The surface that this antibody Fv covered on its target, an antitoxin, was made largely of loops, bordered by short stretches of helix. It offered a mixture of charged side chains, hydrophobic groups and exposed backbone. All structures and changes in binding described here came from computation, and none was measured.

Target sequence: MAIVVNDKIMHGEPIIKGTRVPVKIVLGSLAGGMTYDEVIEEYEVTFQDILACLEFAAKQIAEEEIHILSE

Starting design: VH: EVQLVESGGGLVQPGGSLRLSCAASGFTFSNREMNWVRQAPGKGLEWVGQITEKAYGYTTHYAESVKGRFTISRDDSKNSLYLQMNSLKTEDTAVYYCARFLGNHGTFDYWGQGTTVTVSS VL: DIVMTQTPLSLSVTPGQPASISCKSSQSFFEDIAKLILNWVLQKPGQSPQRLIYEVSKLASGVPDRFSGSGSGTDFTLKISRVEAEDVGVYYCMQTGDTYTFGQGTKLEIK

Computed backbone of the complex, before any changes:
């Protein structure tokens, strides 16, 4: 599993396995204008880790279409 | 270079209030979780609380001993961290440190020099 | 909250001799979790705390290699292979999972 949830770390936020780097921070940093290379250097993650974060978010969107959101 | 400078400590009566500040420089402040840690005279270190960085939504968490009385806030435009302390007790007497948290490694990598709060009649 | 318990609370060591400090957690931190949250902090006399070891065993910048950290589960250890005069101070273990907690501290003195 490339992305994991552990109740004892980061308040259960999804993180890159083997790190404490949340998916949310990687994607938020890219959305804020950081390049892939800047994210890799800043958070000491791999390019594959960034792809795993993107894949995780894509799957969440697909699951939300199955689960009707009120907002 | 990273610098963290606390200020605002002083003498206050039990039940009173005090606001501490921490001025940060030498790094992108909005990208870092910040924490308060205190040390009572002759005692060990005690974590007070955290405030997360902008990307994580500025959420706060507190040690049980201060929950409901202390509030952590930040102003990223001023590179400043704050600790609002209300309903102060004598056991809140301590040196208060601000500390930068390096989130990808789970560690406090820089600490300030501390500011002293004395709660006494 | 997770309680971190250090032993001994005070340690007096002849220069050049080894020292070992134990830290026990009230909850088990298996290897993959421990390597994300377990720290050692040093406070030298009259100074602010400073990072010593993070991720169980990684030395902070400028820390000599005579320091080492290890452990998993509930048991973590800081070792100094040869104590020097500059090593005096109070050593704290700390966990940074959700809420952060320190051990009580271990005061290291030179005989």
């Amino acid at each position: 599993m490339a992305i994991v949830v552990n109740d004892k770390i980061m308040h259960g936020e999804p993180i890159i396995k083997g790190t404490r780097v949340p998916v949310k921070i990687v994607l938020g940093s890219l959305a804020g204008g950081m390049t892939y290379d800047e994210v890799i250097e800043e958070y000491e993650v791999t390019f594959q880790d960034i792809l795993a974060c993107l894949e995780f978010a894509a799957k969440q969107i697909a699951e939300e279409e199955i689960h009707i959101l009120s907002e | 270079e990273v610098q963290l400078v606390e200020s605002g400590g002083g003498l206050v009566q039990p039940g009173g209030s005090l606001r501490l500040s921490c001025a940060a420089s030498g790094f992108t402040f909005s990208n870092r979780e910040m924490n308060w840690v205190r040390q009572a005279p002759g005692k060990g270190l005690e974590w007070v609380g955290q405030i997360t960085e902008k990307a994580y939504g500025y959420t706060t968490h507190y040690a049980e001993s201060v929950k409901g009385r202390f509030t952590i806030s930040r102003d990223d435009s001023k590179n400043s961290l704050y600790l609002q302390m209300n309903s102060l007790k004598t056991e809140d007497t301590a040196v208060y440190y601000c500390a930068r948290f390096l989130g990808n490694h789970g560690t406090f990598d820089y600490w300030g020099q501390g500011t002293t709060v004395t709660v006494s009649s | 909250d997770i309680v971190m318990t250090q032993t001994p609370l005070s340690l007096s060591v002849t220069p050049g001799q080894p020292a070992s400090i134990s830290c026990k957690s009230s909850q088990s931190f298996f290897e993959d979790i421990a390597k994300l949250i377990l720290n050692w902090v040093l406070q030298k006399p009259g100074q602010s705390p400073q990072r010593l070891i993070y991720e169980v065993s990684k030395l902070a910048s400028g820390v000599p290699d005579r320091f080492s950290g290890s452990g998993s589960g509930t048991d973590f250890t800081l070792k100094i292979s040869r104590v020097e005069a500059e090593d005096v101070g109070v050593y704290y273990c700390m966990q940074t999972g959700d809420t952060y907690t320190f051990g009580q501290g271990t005061k290291l003195e030179i005989k």

Binder residues carry the prefix VH or VL, and residues without a prefix belong to the target. Numbering is sequential along each chain and follows no antibody scheme. Each step was made on, and compared with, the best design so far, called the template.

## Step 1: VL D98N

Following VL D98N, the binder was predicted to bind the target far more strongly. The aspartate, in CDR-L3, had rested against H11 and hydrogen-bonded to its backbone. The asparagine bonded to the backbone of D7, I9, M10 and H11, lay against K8, I9 and H11, and also bonded to H11 through its own backbone. In CDR-L1, VL L36 gained contact with R20.

An amide can both donate and accept hydrogen bonds, whereas a carboxylate only accepts them, which probably made asparagine the better partner for exposed backbone. This variant became the template.

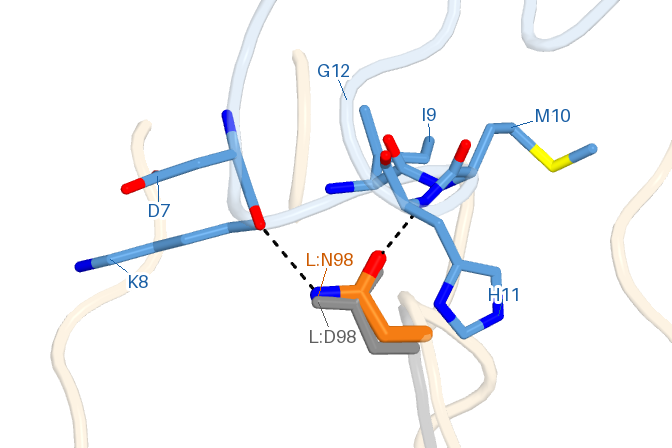
VL D98N beside target residues D7 to G12, with the old side chain in gray, the new one in orange and the target in blue. Throughout, dashed lines are the polar contacts of just the one model drawn; some don't hold up in repeat predictions, and the text doesn't count them.

## Step 2: VL I37W and VL N98Q

Under VL I37W and VL N98Q together, predicted binding was far worse. VL I37, in CDR-L1, had leaned on I9, while VL N98 had held the backbone of the same loop. The variant could not be placed reliably on the target, so its contacts were unknown. Both swaps added bulk, but neither could be blamed alone, and neither was kept.

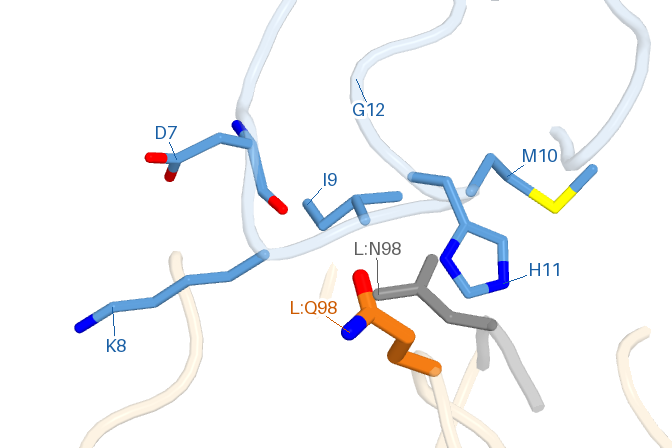
VL N98Q with target residues D7 to G12.

## Step 3: VL N98E

VL N98E, applied to the template, yielded what was predicted to be a much looser binder. Glutamate still touched K8 and H11 and bonded to the H11 backbone, but the bonds to D7, I9 and M10 disappeared. Longer than asparagine and lacking its donor group, it probably matched the loop poorly. Asparagine stayed.

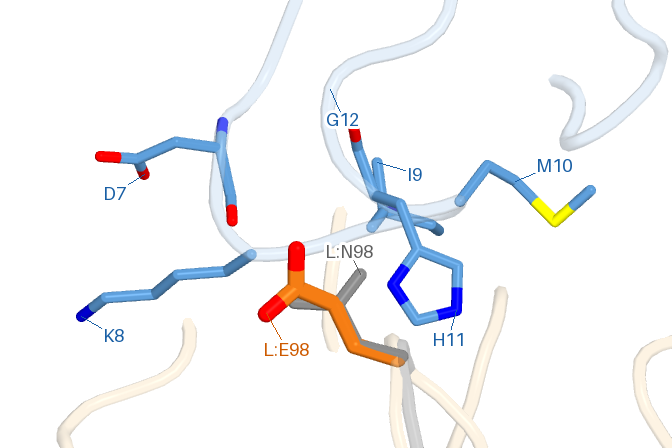
VL N98E alongside the target loop from D7 to G12.

## Step 4: VL I37Y

The modelled interface after VL I37Y was plausibly much less stable. Tyrosine met I9 as isoleucine had, but nearby VL T96 lost a hydrogen bond to R20. The larger ring may have disturbed its neighbours without finding a new partner of its own. The template was unchanged.

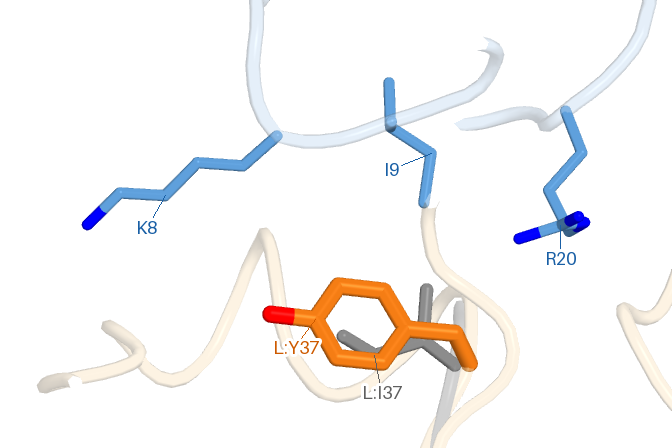
VL I37Y with target residues K8, I9 and R20.

## Step 5: VL G97M

The computed result for VL G97M was far weaker binding. This CDR-L3 glycine had formed a backbone-to-backbone hydrogen bond with M10. Such a close approach may have left little room for a side chain, although no dependable structure emerged to show it. The swap was dropped.

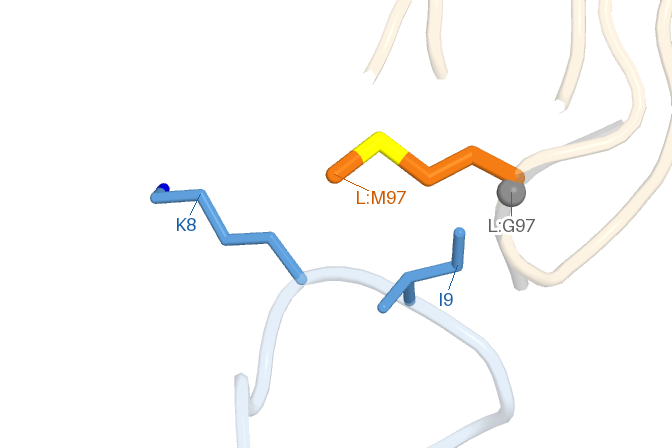
VL G97M with target residues K8 and I9.

## Step 6: VH N104S

For VH N104S, the predicted outcome was essentially no change in affinity. The asparagine, in CDR-H3, had touched Y43 and bonded to its backbone. Serine gave up that bond but sat against both Y43 and E44, perhaps an even trade. The template kept asparagine.

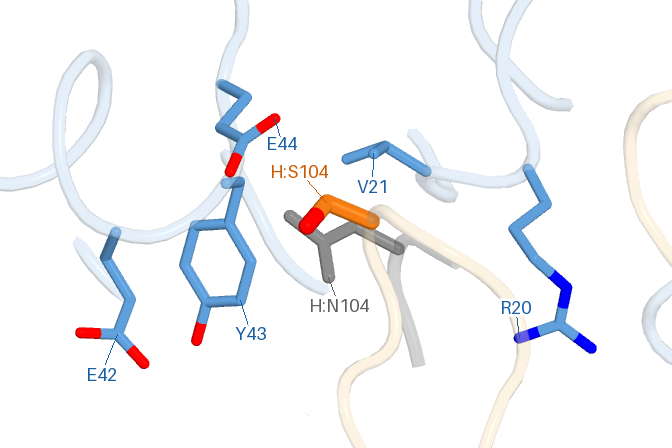
VH N104S with target residues R20, V21, E42, Y43 and E44.

## Step 7: VL G97Y

Following VL G97Y, the binder was expected to bind far more weakly. Its position on the target was too uncertain to tell whether the glycine's backbone bond to M10 survived. An aromatic ring plausibly demanded more space than the site offered, and glycine was retained.

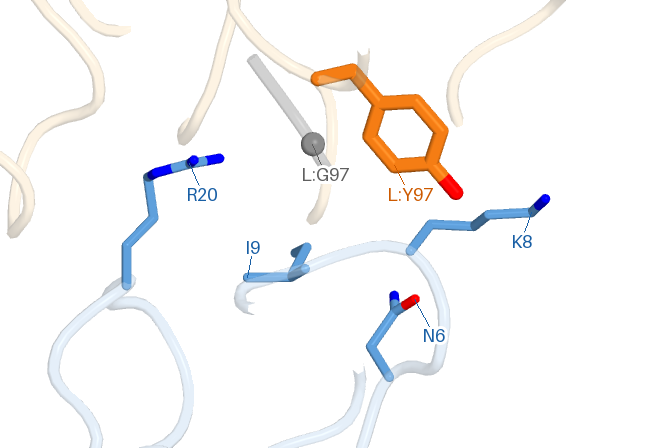
VL G97Y with target residues N6, K8, I9 and R20.

## Step 8: VL G97R

Under VL G97R, computed binding was far worse. Arginine preserved the backbone bond to M10, added one to the K8 backbone and pressed against K8 and I9, while VH A55 gained contact with I25. However, VL S28 lost its bond to K8, VL I33 its contact with N6, and VL N98 its bond to D7. Making room for the side chain apparently cost more in the surroundings than its new contacts repaid. The template stood.

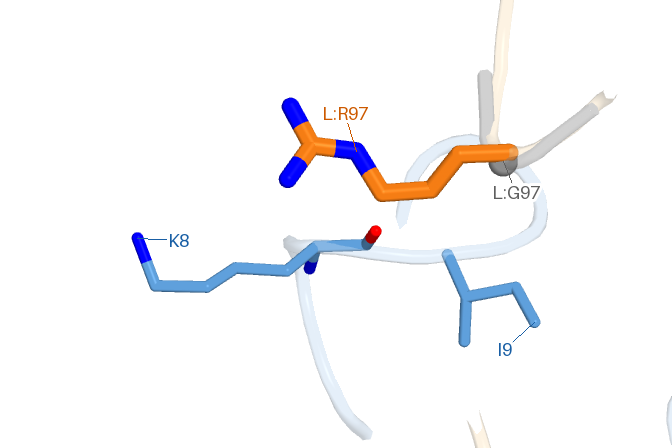
VL G97R beside target residues K8 and I9.

## Step 9: VH Y56N and VL N98D

VH Y56N and VL N98D, applied together, gave a much looser binder in the prediction. The CDR-H2 tyrosine had covered M10, P22, K24 and I25, whereas the smaller asparagine only grazed M10, P22 and K24. VL D98 bonded to the backbone of M10 and H11 but not D7 or I9, and VL S28 lost its bond to K8. Step 1 had already ranked aspartate below asparagine here, so the separate cost of removing the ring was unclear. Both swaps were discarded.

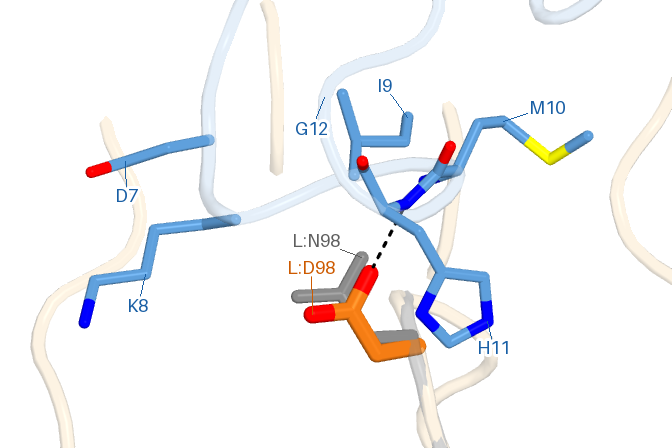
VL N98D with target residues D7 to G12.

## Step 10: VL G97I

After VL G97I, the predicted interface was plausibly far less stable. Isoleucine kept the bond to M10 and reached I9, but VL L36 lost its own contact with I9, VL I33 left N6, and VL S28 no longer bonded to K8. As with arginine, the added side chain seemed to loosen the hold of CDR-L1. It was not carried forward.

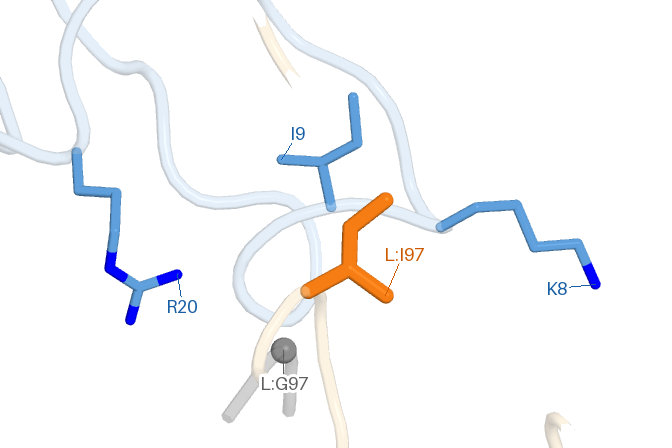
VL G97I with target residues K8, I9 and R20.

## Step 11: VH G106P and VL F30S

Computation for VH G106P with VL F30S gave far weaker binding. In CDR-H3, proline pressed on R20, which glycine had only brushed. VH G103 and VL L36 lost their backbone bonds to R20, and VL L36 also stopped packing against it. New contacts from VH N31 to E42, VL L36 to G18 and VL Y100 to R20 apparently did not compensate.

Neither residue at VL position 30 touched the target consistently, but the phenylalanine might have supported CDR-L1, so either swap could have contributed. Neither was kept.

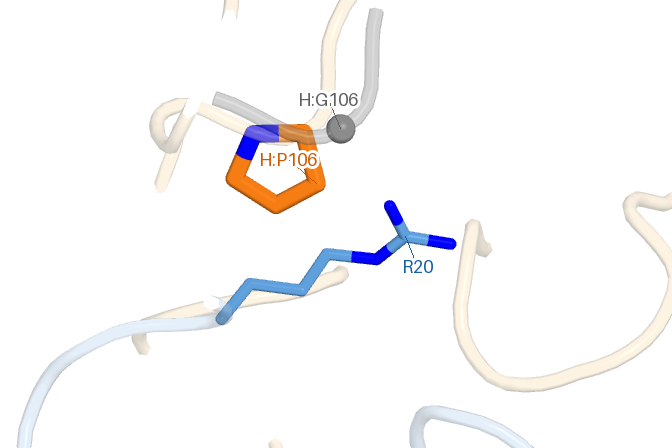
VH G106P beside target residue R20.

## Step 12: VH H105W and VH G106Q

For VH H105W with VH G106Q, the prediction was a large loss of affinity. Tryptophan bonded to E44 as histidine had and also lay against it, while glutamine touched and bonded to R20. VH N104 and VL G97 gained contacts too. Yet the same links from VH G103 and VL L36 to R20 vanished as in step 11. This suggested that replacing VH G106 disturbed the site around R20, though that swap was never made alone. The template remained as it was.

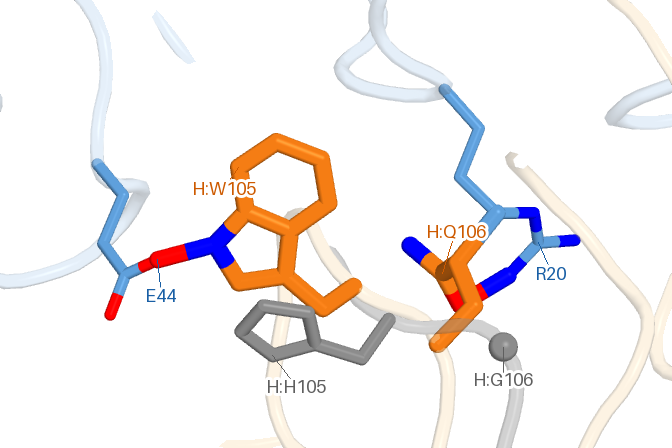
VH H105W and VH G106Q with target residues R20 and E44.

## Step 13: VL G97I and VL N98G

Following VL G97I and VL N98G, the binder was predicted to hold the target far more weakly. No trustworthy arrangement of the complex was obtained. The pair combined a swap already disfavored in step 10 with removal of the amide that had gripped the loop from D7 to H11, so both may have hurt. Both were set aside.

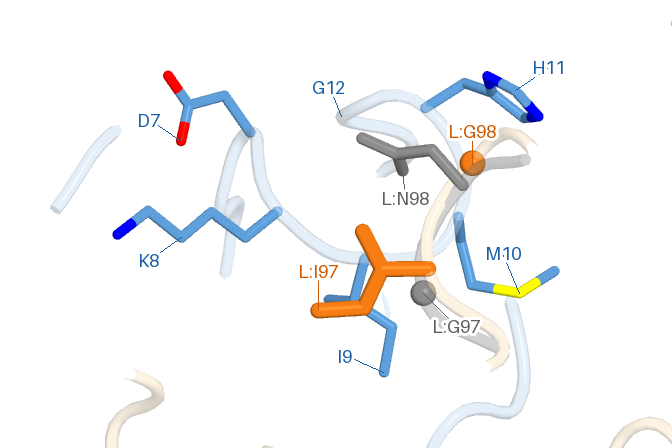
VL N98G and VL G97I with target residues D7 to G12, the variant overlaid on the template's pose.

## Step 14: VL G97L

Under VL G97L, modelled binding was far worse. The variant's placement was too uncertain for comparison with the glycine's bond to M10, but crowding would fit every replacement tried here. Glycine stayed in the template.

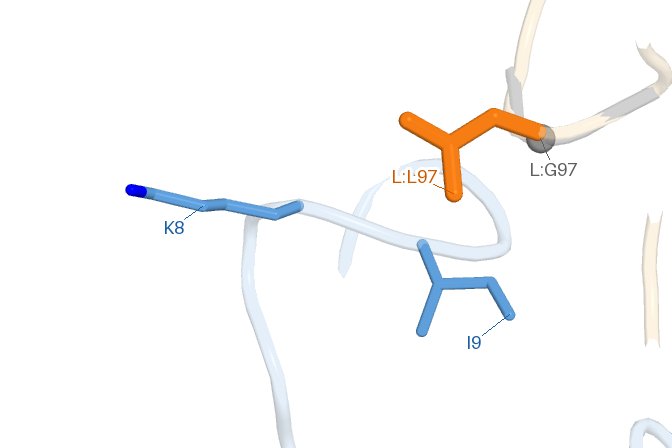
VL G97L with target residues K8 and I9.

## Step 15: VL S28P

VL S28P yielded a binder predicted to be roughly equivalent to the template. The CDR-L1 serine had bonded to K8 through its backbone, whereas proline, which has no backbone NH, only skimmed K8. That bond therefore seemed dispensable, and its loss alone probably did not explain steps 8 to 10. Serine was retained.

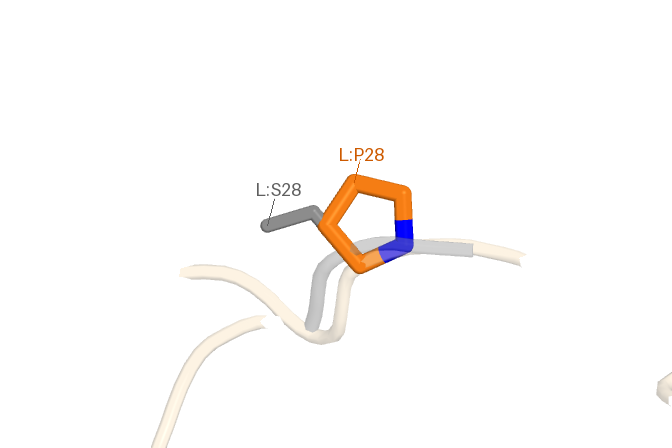
VL S28P, with no target residue near enough to be drawn.

## Step 16: VH F101Y

The computed interface after VH F101Y was plausibly less stable. The CDR-H3 ring still lay against R20 and now also hydrogen-bonded to it. VH N104 gained contact with V21 and VH H105 with E44, but VL L36 lost its packing against R20. Burying a hydroxyl means stripping water from it, a cost the new bond may not have covered. Phenylalanine stayed.

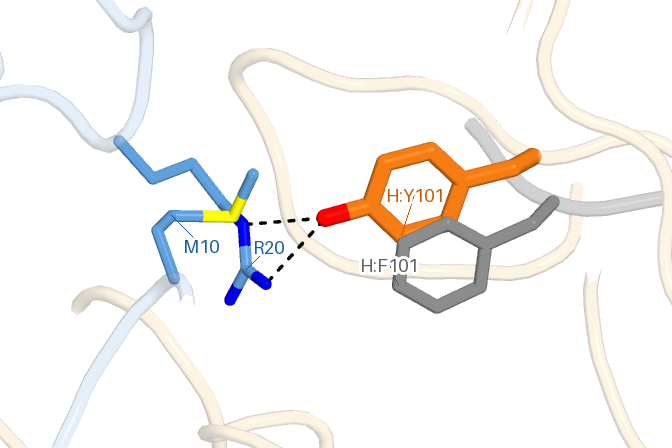
VH F101Y with target residues M10 and R20.

## Step 17: VH G103I

Tighter binding was computed for VH G103I. This CDR-H3 glycine had offered only a backbone bond to R20. Isoleucine preserved it and nestled among M10, P22, I25 and Y43, with no contacts lost elsewhere. The branched side chain probably filled a vacant hydrophobic hollow. The variant became the new template.

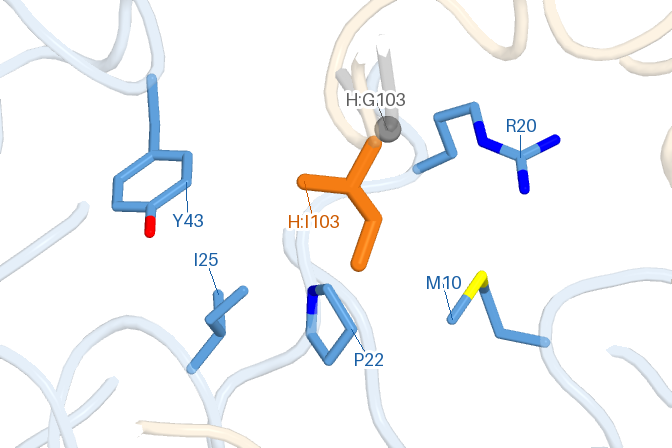
VH G103I with target residues M10, R20, P22, I25 and Y43.

## Step 18: VH R32K and VL F29W

For VH R32K with VL F29W, the predicted outcome was a gain of affinity. Lysine maintained the CDR-H1 salt bridge to E42, and tryptophan in CDR-L1 rested on K8 as phenylalanine had. VL Q27 gained contact with K8, while VL N98 lost it. These similar contacts did not clearly explain the gain, and neither swap could be credited alone. Both were carried forward.

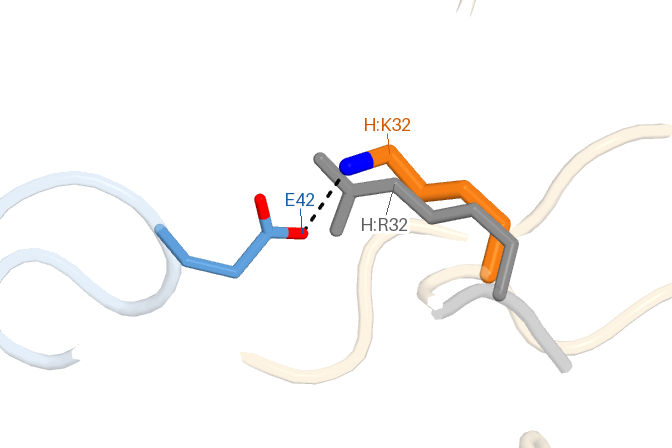
VH R32K beside target residue E42.

## The resulting design and the target's preferences

The best design of the series combined VL D98N, VH G103I, VH R32K and VL F29W. It was predicted to bind far better than the start, and its interface was modelled with confidence.

Final design: VH: EVQLVESGGGLVQPGGSLRLSCAASGFTFSNKEMNWVRQAPGKGLEWVGQITEKAYGYTTHYAESVKGRFTISRDDSKNSLYLQMNSLKTEDTAVYYCARFLINHGTFDYWGQGTTVTVSS VL: DIVMTQTPLSLSVTPGQPASISCKSSQSWFEDIAKLILNWVLQKPGQSPQRLIYEVSKLASGVPDRFSGSGSGTDFTLKISRVEAEDVGVYYCMQTGNTYTFGQGTKLEIK

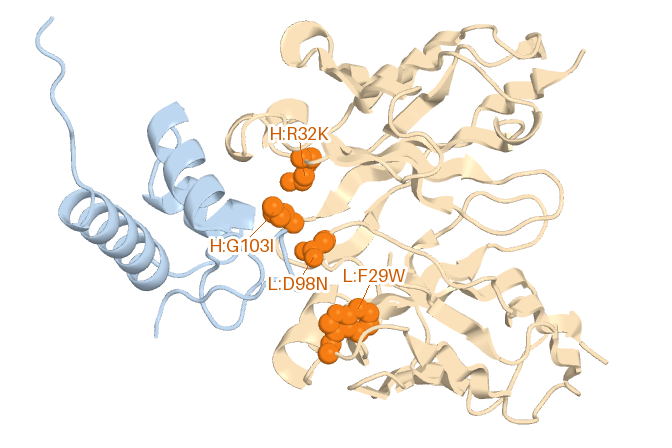
The whole final complex, with the target in pale blue, the binder in pale orange and side chains that differ from the start as orange spheres.

Along the target loop from D7 to H11, the predictions favored a short, neutral amide at VL 98, glycine at VL 97 and isoleucine over an aromatic ring at VL 37. Around R20, they favored phenylalanine at VH 101 and intact hydrogen bonds from VL L36, VL T96 and the backbone of VH 103. A branched hydrophobic side chain at VH 103 suited the patch formed by M10, P22, I25 and Y43, with the ring of VH Y56 close by. The best design also kept a positive charge at VH 32 facing E42 and an aromatic ring at VL 29 against K8, while VL 28 and VH 104 each tolerated the swap tried.

The predictions argued against acids at VL 98, bulk at VL 97 and, less certainly, replacing VH G106. Added contacts generally did not pay when they displaced existing ones around I9 and R20.